Student: How can an antibody grip a surface where greasy side chains lie among acidic and basic ones? The target is a bacterial GIY-YIG nuclease family protein, and the binder is an Fv.

Target sequence: MDSARKKELKNAYKSKPVTGGICCIRCSGNQRLLIKATEDIESLRNRFNFAMVTKTCPDPSMRDEWAKYGGESFSFEVLEEIRKGEDQTEKEFSDDINDLYTMWLEKCQQCDLR

Starting design: VH: QVQLQESGPGLVAPSQSLSITCTVSGFSLTGDEMNWVRQPPGKGLEWLGMIYHRGRTVYNSALKSRLSISKDNSKSQVFLKMNSLHTDDTARYYCARSKLFVFHYWGQGTTLTVSS VL: DIVLTQSPASLSASVGETVTITCRASGNILSWLAWYQQKQGKSPQLLVYSASKLADGVPSRFSGSGSGTQYSLKINSLQPEDFGSYYCQHDFNLPLTFGGGTKLEIK

This is the structural model for those sequences.
Amino acid sequence: MDSARKKELKNAYKSKPVTGGICCIRCSGNQRLLIKATEDIESLRNRFNFAMVTKTCPDPSMRDEWAKYGGESFSFEVLEEIRKGEDQTEKEFSDDINDLYTMWLEKCQQCDLR
Amino acid sequence: QVQLQESGPGLVAPSQSLSITCTVSGFSLTGDEMNWVRQPPGKGLEWLGMIYHRGRTVYNSALKSRLSISKDNSKSQVFLKMNSLHTDDTARYYCARSKLFVFHYWGQGTTLTVSS
Amino acid sequence: DIVLTQSPASLSASVGETVTITCRASGNILSWLAWYQQKQGKSPQLLVYSASKLADGVPSRFSGSGSGTQYSLKINSLQPEDFGSYYCQHDFNLPLTFGGGTKLEIK
């Protein structure tokens, strides 16, 4: 395998899409939303799904809801996706995600728990 | 006083490109999100896309390959470009300022007719 | 994508009547729903956001309600200036979508 072909395969692997964004964990028992920012939505979703399968609380801050309403009351939802640009630095990507996180937190403050 | 004013070509032939300008006053483009929404004659509203205060854009997926939104903060202008026009793109085009994804301020709209 | 279904598509009512327009979402949108009024030949104007909060300057005869997938806009004691089209819009996630609209005509 020549050097140019090896580089092409390496670049294709490195350019796999990384989708970050804003997600939430919701408890339907009291309508609490826990807003979460992530640079990798798939990784965060997999951790939530693993918690559901193993019947463990998906986030320590929601222990009371877990104990009171049980795991069937919990869901994972994606609110907004953002992909890292090819020319975007890690810092710039993190900054964009933080801006979105602030917006989504403010939206939740406008809405009372129902 | 917040004002938004759209301006565009009015009439364009199919397959050509559209460029519409939204000129704003009474606020800085660095603080909120700007949106484009269209309305075909006698029909409902369709969100086209948004530009965030830092310049990041998101688009309606059905139109994403043909749309480009940009802005010039120093000129207080937001731009919509749409390529490969079809007669189905005939509509009134609005720019709108959103706060937390709700459209608080709308321009008066500008009509685009796509006809040979 | 969240689909919003408005009903009715049109209705006729007289000045002084009370009307209710509904908006059903294809999934739970957590009361993140807005209502807009559009008078003939004019731009839309925000009436209600977050399902039930009136925008500044909107008369108290307008009220929004609902949760989950079912939402309503109620207009008490219709005035001549209330005739036109009404749209719901969700802001639960992207993309933002609108309902198909409800045309309110004078009888």

Tutor: It has to cover the nonpolar atoms without leaving charges cut off from water and unpaired. All structures here are computer models, and binding effects are predicted from them, not measured. Numbering is sequential along each chain. Binder residues carry a VH or VL label; unlabelled residues belong to the target.

Student: What does VH F101M do?

Tutor: It is predicted to boost binding. In CDR-H3, VH Phe101 rests against the target's helical Met103, Trp104 and Lys107. Methionine keeps the first two, while VH Leu100 and VL Trp32 gain hydrogen bonds to Lys107. Several other Met103 contacts disappear, but the flexible side chain may let its neighbours settle better. This becomes the working design.

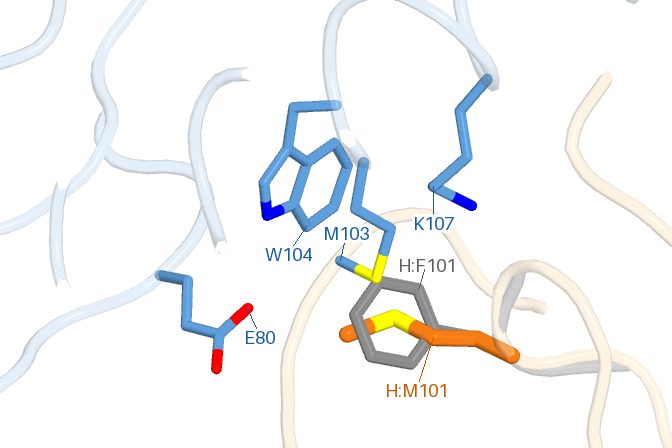
VH F101M near Met103, Trp104 and Lys107, with the old side chain gray, the new one orange and target residues blue. Dashes in these pictures mark polar contacts in a single prediction; the discussion ignores those that don't recur across predictions.

Student: What about VH R56Y with VL L30F and W32Y?

Tutor: The modelled interaction gets weaker. VH Tyr56, in CDR-H2, lacks the arginine's salt bridge to Glu80. In CDR-L1, VL Phe30 trades Leu33 and Leu113 for Glu77, and VL Tyr32 retains only Lys107 and Cys111 from tryptophan's broad footprint. Any of these could contribute.

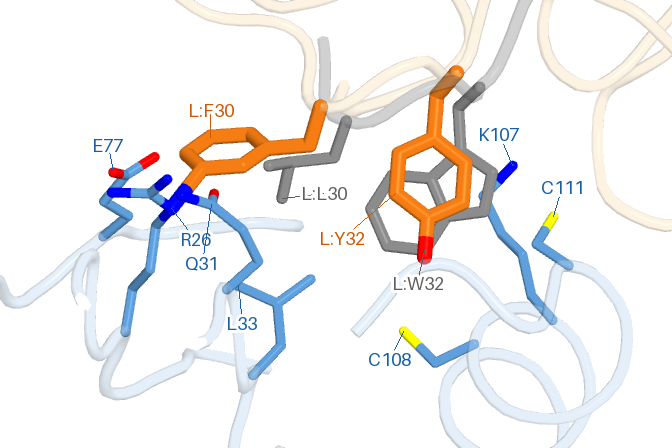
VL W32Y and L30F among Arg26, Leu33, Glu77, Lys107 and Cys111.

Student: And VH R56N alone?

Tutor: That is expected to hurt. Asparagine hydrogen-bonds to Asp96 but gives up the Glu80 salt bridge and the packing against Ile82 and Leu100. A short, neutral amide apparently replaces neither arginine's charge nor its long hydrocarbon stem.

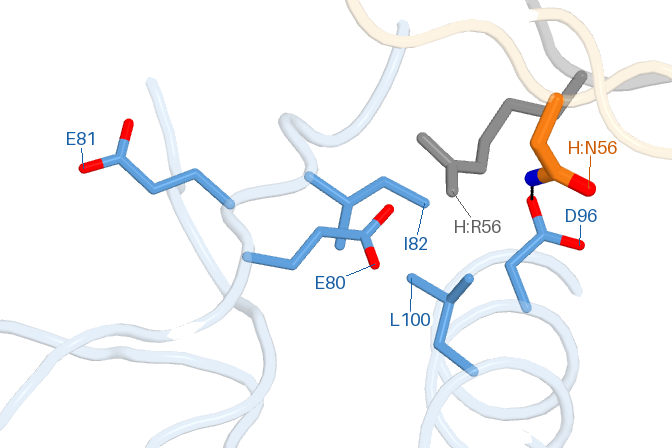
VH R56N near Glu80, Ile82, Asp96 and Leu100.

Student: How does VL F92Y fare?

Tutor: Predicted binding is about unchanged, so the working design stays. This CDR-L3 ring still touches Leu79, and its new hydroxyl bonds to Glu77, while VH Arg54 loses a salt bridge to Asp96. The hydrogen bond may merely repay the cost of taking both partners out of water.

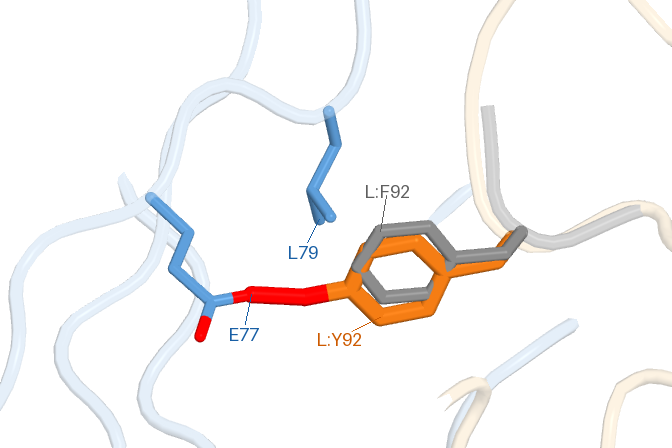
VL F92Y beside Glu77 and Leu79.

Student: What happens with VH G31N and M101F plus VL N93S?

Tutor: This variant is predicted to impair binding. VH Asn31, like the glycine, makes no lasting contact, and VL Ser93 touches Leu79 as asparagine does. Restored VH Phe101 reaches Lys107, but both neighbouring hydrogen bonds to that lysine vanish. That fits the earlier preference for methionine, though the other mutations may contribute.

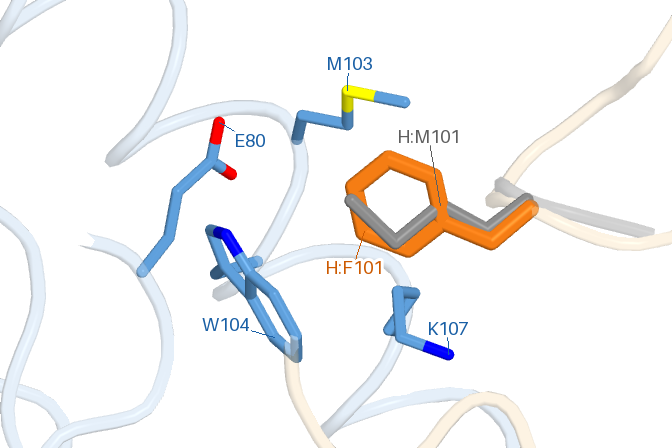
VH M101F near Met103, Trp104 and Lys107.

Student: What about VH Y52F and L100M with VL N93T?

Tutor: A large predicted loss. VH Phe52 has no hydroxyl to bond with Glu80. VH Met100 touches more of the helix but loses the backbone hydrogen bond to Lys107. VL Thr93 gains a bond to the Leu79 backbone, apparently too little compensation.

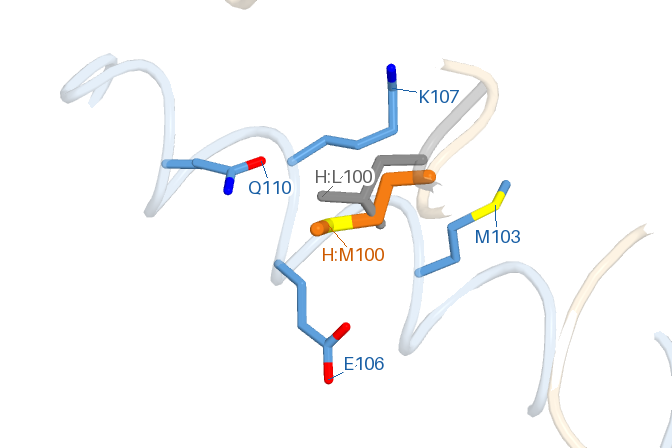
VH L100M beside Met103, Glu106, Lys107 and Gln110.

Student: And VH R54L and R56K with VL N93H?

Tutor: They are predicted to diminish binding sharply. VH Arg54 pairs with Asp96 and Asp99, whereas leucine only grazes Asp99. VH Lys56 stays positive yet misses Glu80, and VL His93 keeps the Leu79 contact. Losing the CDR-H2 salt bridges is the likeliest explanation.

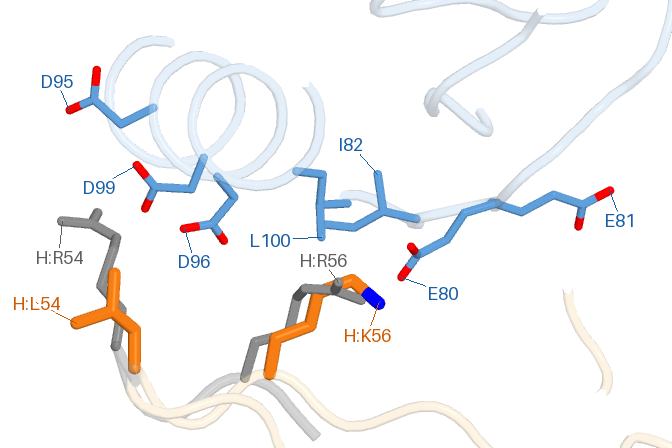
VH R56K and R54L near Glu80, Ile82, Asp96 and Asp99.

Student: What do VH G31N and E33Q with VL L30S do?

Tutor: They are expected to help, and all three enter the working design. The two CDR-H1 positions have little or no target contact before or after. VL Ser30 exchanges leucine's packing against Arg26, Leu33 and Leu113 for a hydrogen bond to Arg26, which VL Asn28 now bonds to as well. Small polar partners may suit this arginine, although serine's effect isn't isolated.

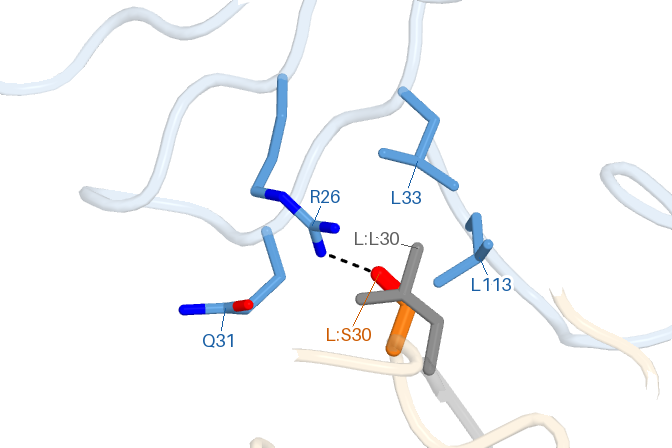
VL L30S near Arg26, Gln31, Leu33 and Leu113.

Student: How about VH L100V with VL Y49N and F92Q?

Tutor: The modelled interaction gets far weaker. In the working design, VH Leu100 meets Glu106 and Lys107, framework VL Tyr49 meets Gln110, and VL Phe92 covers Arg26, Glu77 and Leu79. Smaller replacements could loosen all three patches, but the variant cannot be placed reliably on the target, so its contacts are unknown.

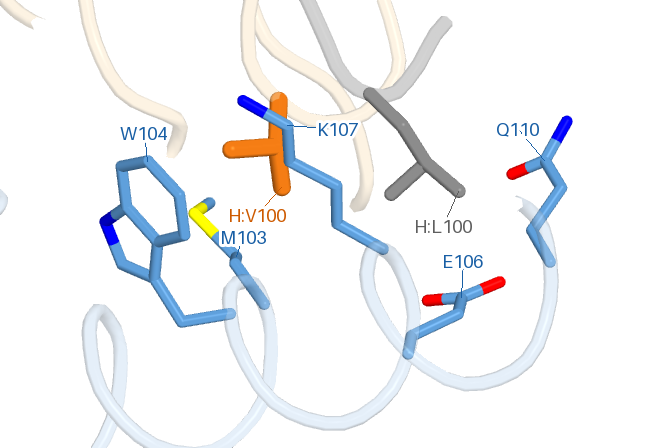
VH L100V with Met103, Glu106, Lys107 and Gln110.

Student: And VH R56M with VL N28D and W32I?

Tutor: There is no clear predicted gain or loss, and the working design stands. VH Met56 loses the Glu80 salt bridge but keeps Ile82 and Leu100 and adds Asp96. VL Ile32 covers less than tryptophan, while VL Asp28 gains a salt bridge to Arg26. These effects may cancel.

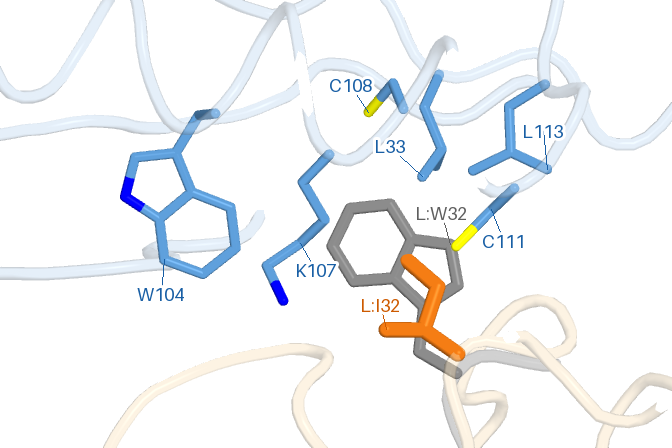
VL W32I among Leu33, Trp104, Lys107, Cys111 and Leu113.

Student: What about VH R54K with VL W32F and N93S?

Tutor: This variant is predicted to improve binding and becomes the working design. VH Lys54 preserves the Asp99 salt bridge, and VL Ser93 stays against Leu79. VL Phe32 releases Leu33 and Trp104 but holds Lys107, Cys108, Cys111 and Leu113. Elsewhere, VL Lys53 pairs with Asp112, VL Ser50 reaches Cys111 and VH Met101 reaches Lys107. The benefit may lie in that closer surrounding fit, with no single mutation clearly responsible.

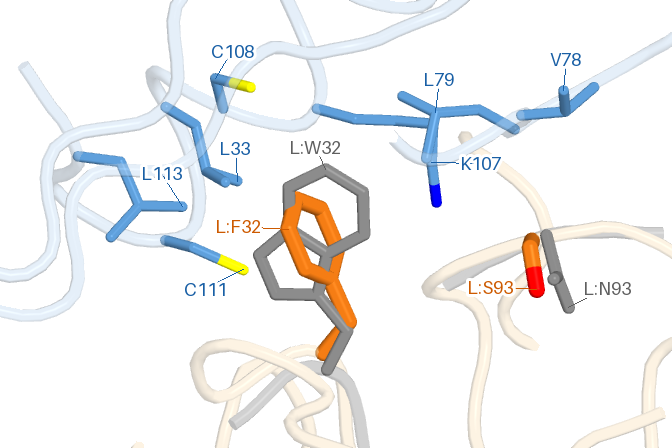
VL W32F and N93S with Leu79, Lys107, Cys108, Cys111 and Leu113.

Student: How does VH Y52F fare alongside VL N28T and F92Y?

Tutor: The combination is expected to hurt badly. VH Phe52 again forfeits the Glu80 hydrogen bond, and VL Thr28 loses asparagine's side-chain bonds to Arg26 and Gln31. New bonds from VL Tyr92 to Arg26 and Glu77 seem unable to offset this.

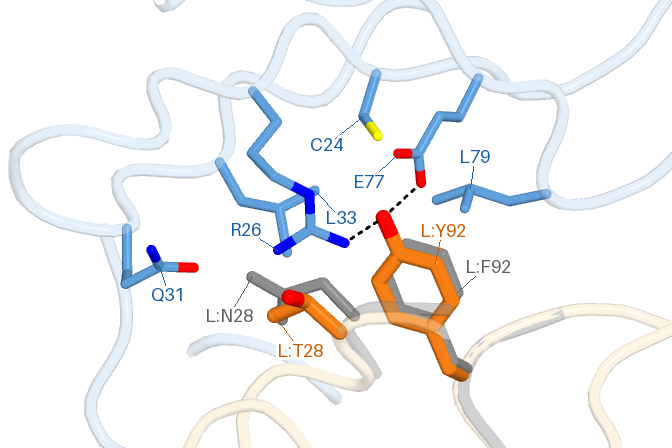
VL F92Y and N28T near Arg26, Gln31, Glu77 and Leu79.

Student: And VH Y52W alone?

Tutor: A predicted loss. Tryptophan keeps the target's Leu100 and adds Asp99, and VH Lys54 gains a salt bridge to Asp96, but the Glu80 hydrogen bond goes. Tyrosine's well-placed hydroxyl appears to be worth more than a bigger ring.

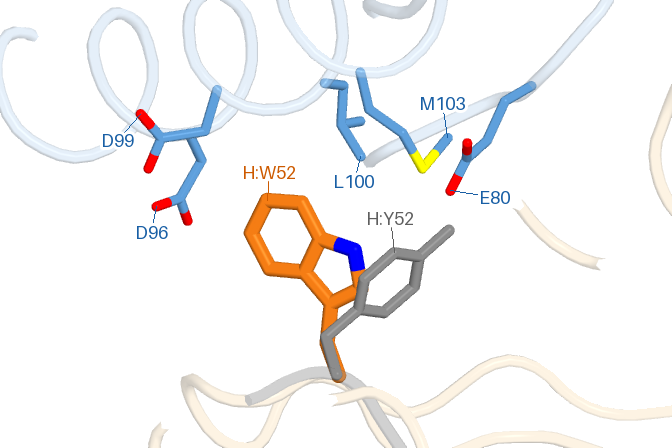
VH Y52W near Glu80, Asp96, Asp99 and Leu100.

Student: What do VH K54S and R56W with VL D91E do?

Tutor: They are predicted to impair binding severely. VH Ser54 loses Asp99, and VH Trp56 abandons Glu80 for the Glu81 backbone and Arg83, so two salt bridges disappear. VL Glu91 still pairs with Lys107 but lacks aspartate's backbone hydrogen bond. The lost charge pairs probably matter, though the mutations can't be separated.

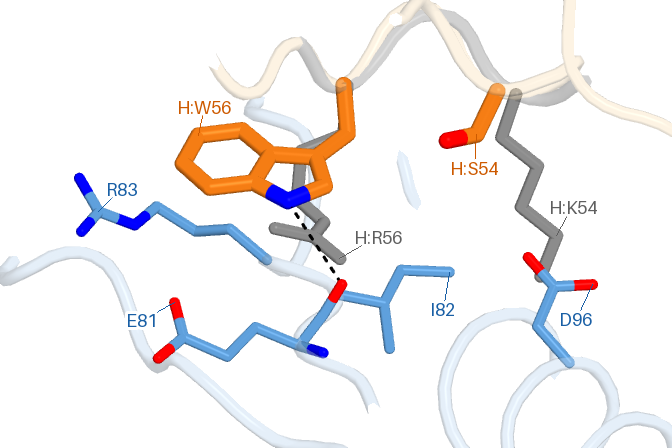
VH R56W and K54S near Glu81, Ile82, Arg83 and Asp96, with the old binder laid onto the new pose.

Student: What about VH Y52R and L100H with VL S30I?

Tutor: The modelled interaction gets much weaker. VL Ile30 replaces serine's Arg26 hydrogen bond with packing, and VL Asn28 loses a bond there too. Yet VH Arg52 forms a salt bridge to Glu80, and VH His100 keeps leucine's contacts while bonding to Gln110. The contacts don't fully explain a drop this large.

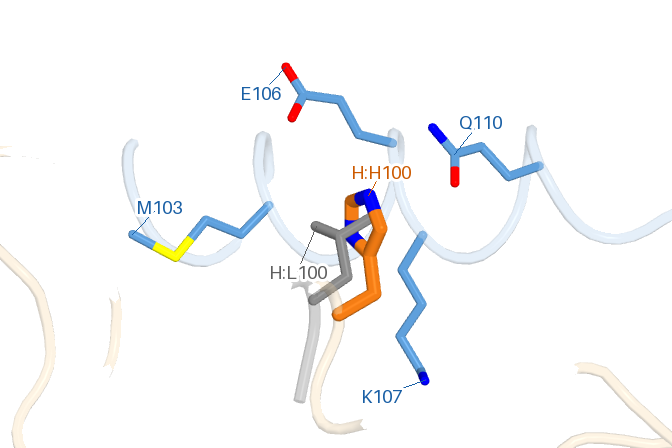
VH L100H beside Met103, Glu106, Lys107 and Gln110.

Student: And VH L100F with VL N28Y and S30R?

Tutor: These are predicted to diminish binding greatly. VH Phe100 keeps leucine's contacts, but VL Tyr28 and VL Arg30 lose their positions' hydrogen bonds to Arg26. Bulk and positive charge probably suit that arginine's surroundings poorly. VH Lys64 also comes close to the like-charged Arg83.

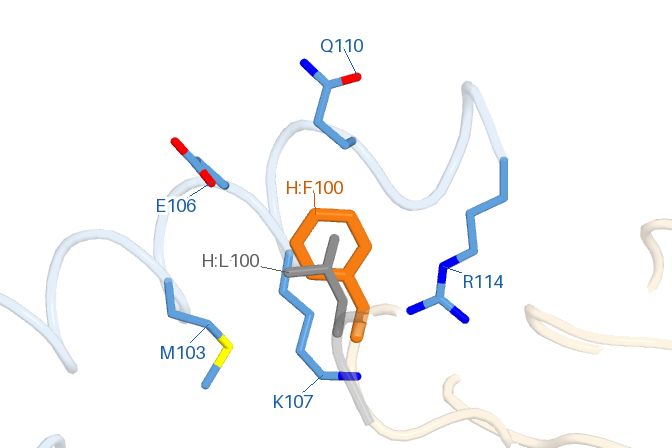
VH L100F near Glu106, Lys107, Gln110 and Arg114.

Student: Which design is best overall?

Tutor: The working design carrying VH G31N, E33Q, R54K and F101M with VL L30S, W32F and N93S. It shows a large predicted gain over the start, and its interface is modelled with confidence.

Final design: VH: QVQLQESGPGLVAPSQSLSITCTVSGFSLTNDQMNWVRQPPGKGLEWLGMIYHKGRTVYNSALKSRLSISKDNSKSQVFLKMNSLHTDDTARYYCARSKLMVFHYWGQGTTLTVSS VL: DIVLTQSPASLSASVGETVTITCRASGNISSFLAWYQQKQGKSPQLLVYSASKLADGVPSRFSGSGSGTQYSLKINSLQPEDFGSYYCQHDFSLPLTFGGGTKLEIK

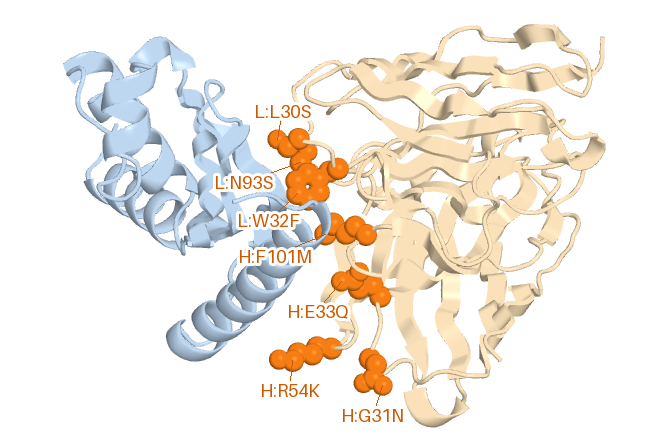
The whole final complex, with the target pale blue, the binder pale orange and side chains that differ from the start as orange spheres.

Student: So what does this target want from a binder?

Tutor: The predictions favor hydrogen-bond donors and positive charges facing the acidic patch: VH Tyr52 and VH Arg56 at Glu80, and lysine or arginine at VH 54 for Asp99. Methionine at VH 56, which preserves the packing, is tolerated in one combination.

Along the helix from Met103 to Cys111, they favor nonpolar VH Leu100, flexible VH Met101 and a hydrophobic residue such as VL Phe32, with VL Asp91 pairing with Lys107. On the strands, they favor small polar VL Asn28 and VL Ser30 around Arg26, and an aromatic ring at VL 92 over Leu79.

They argue against replacing VH Tyr52, stripping the positive charges from CDR-H2 or crowding Arg26 with bulky CDR-L1 residues. Much of this is inferred from combined mutations, but extra contacts repeatedly fail to make up for lost, well-placed polar bonds.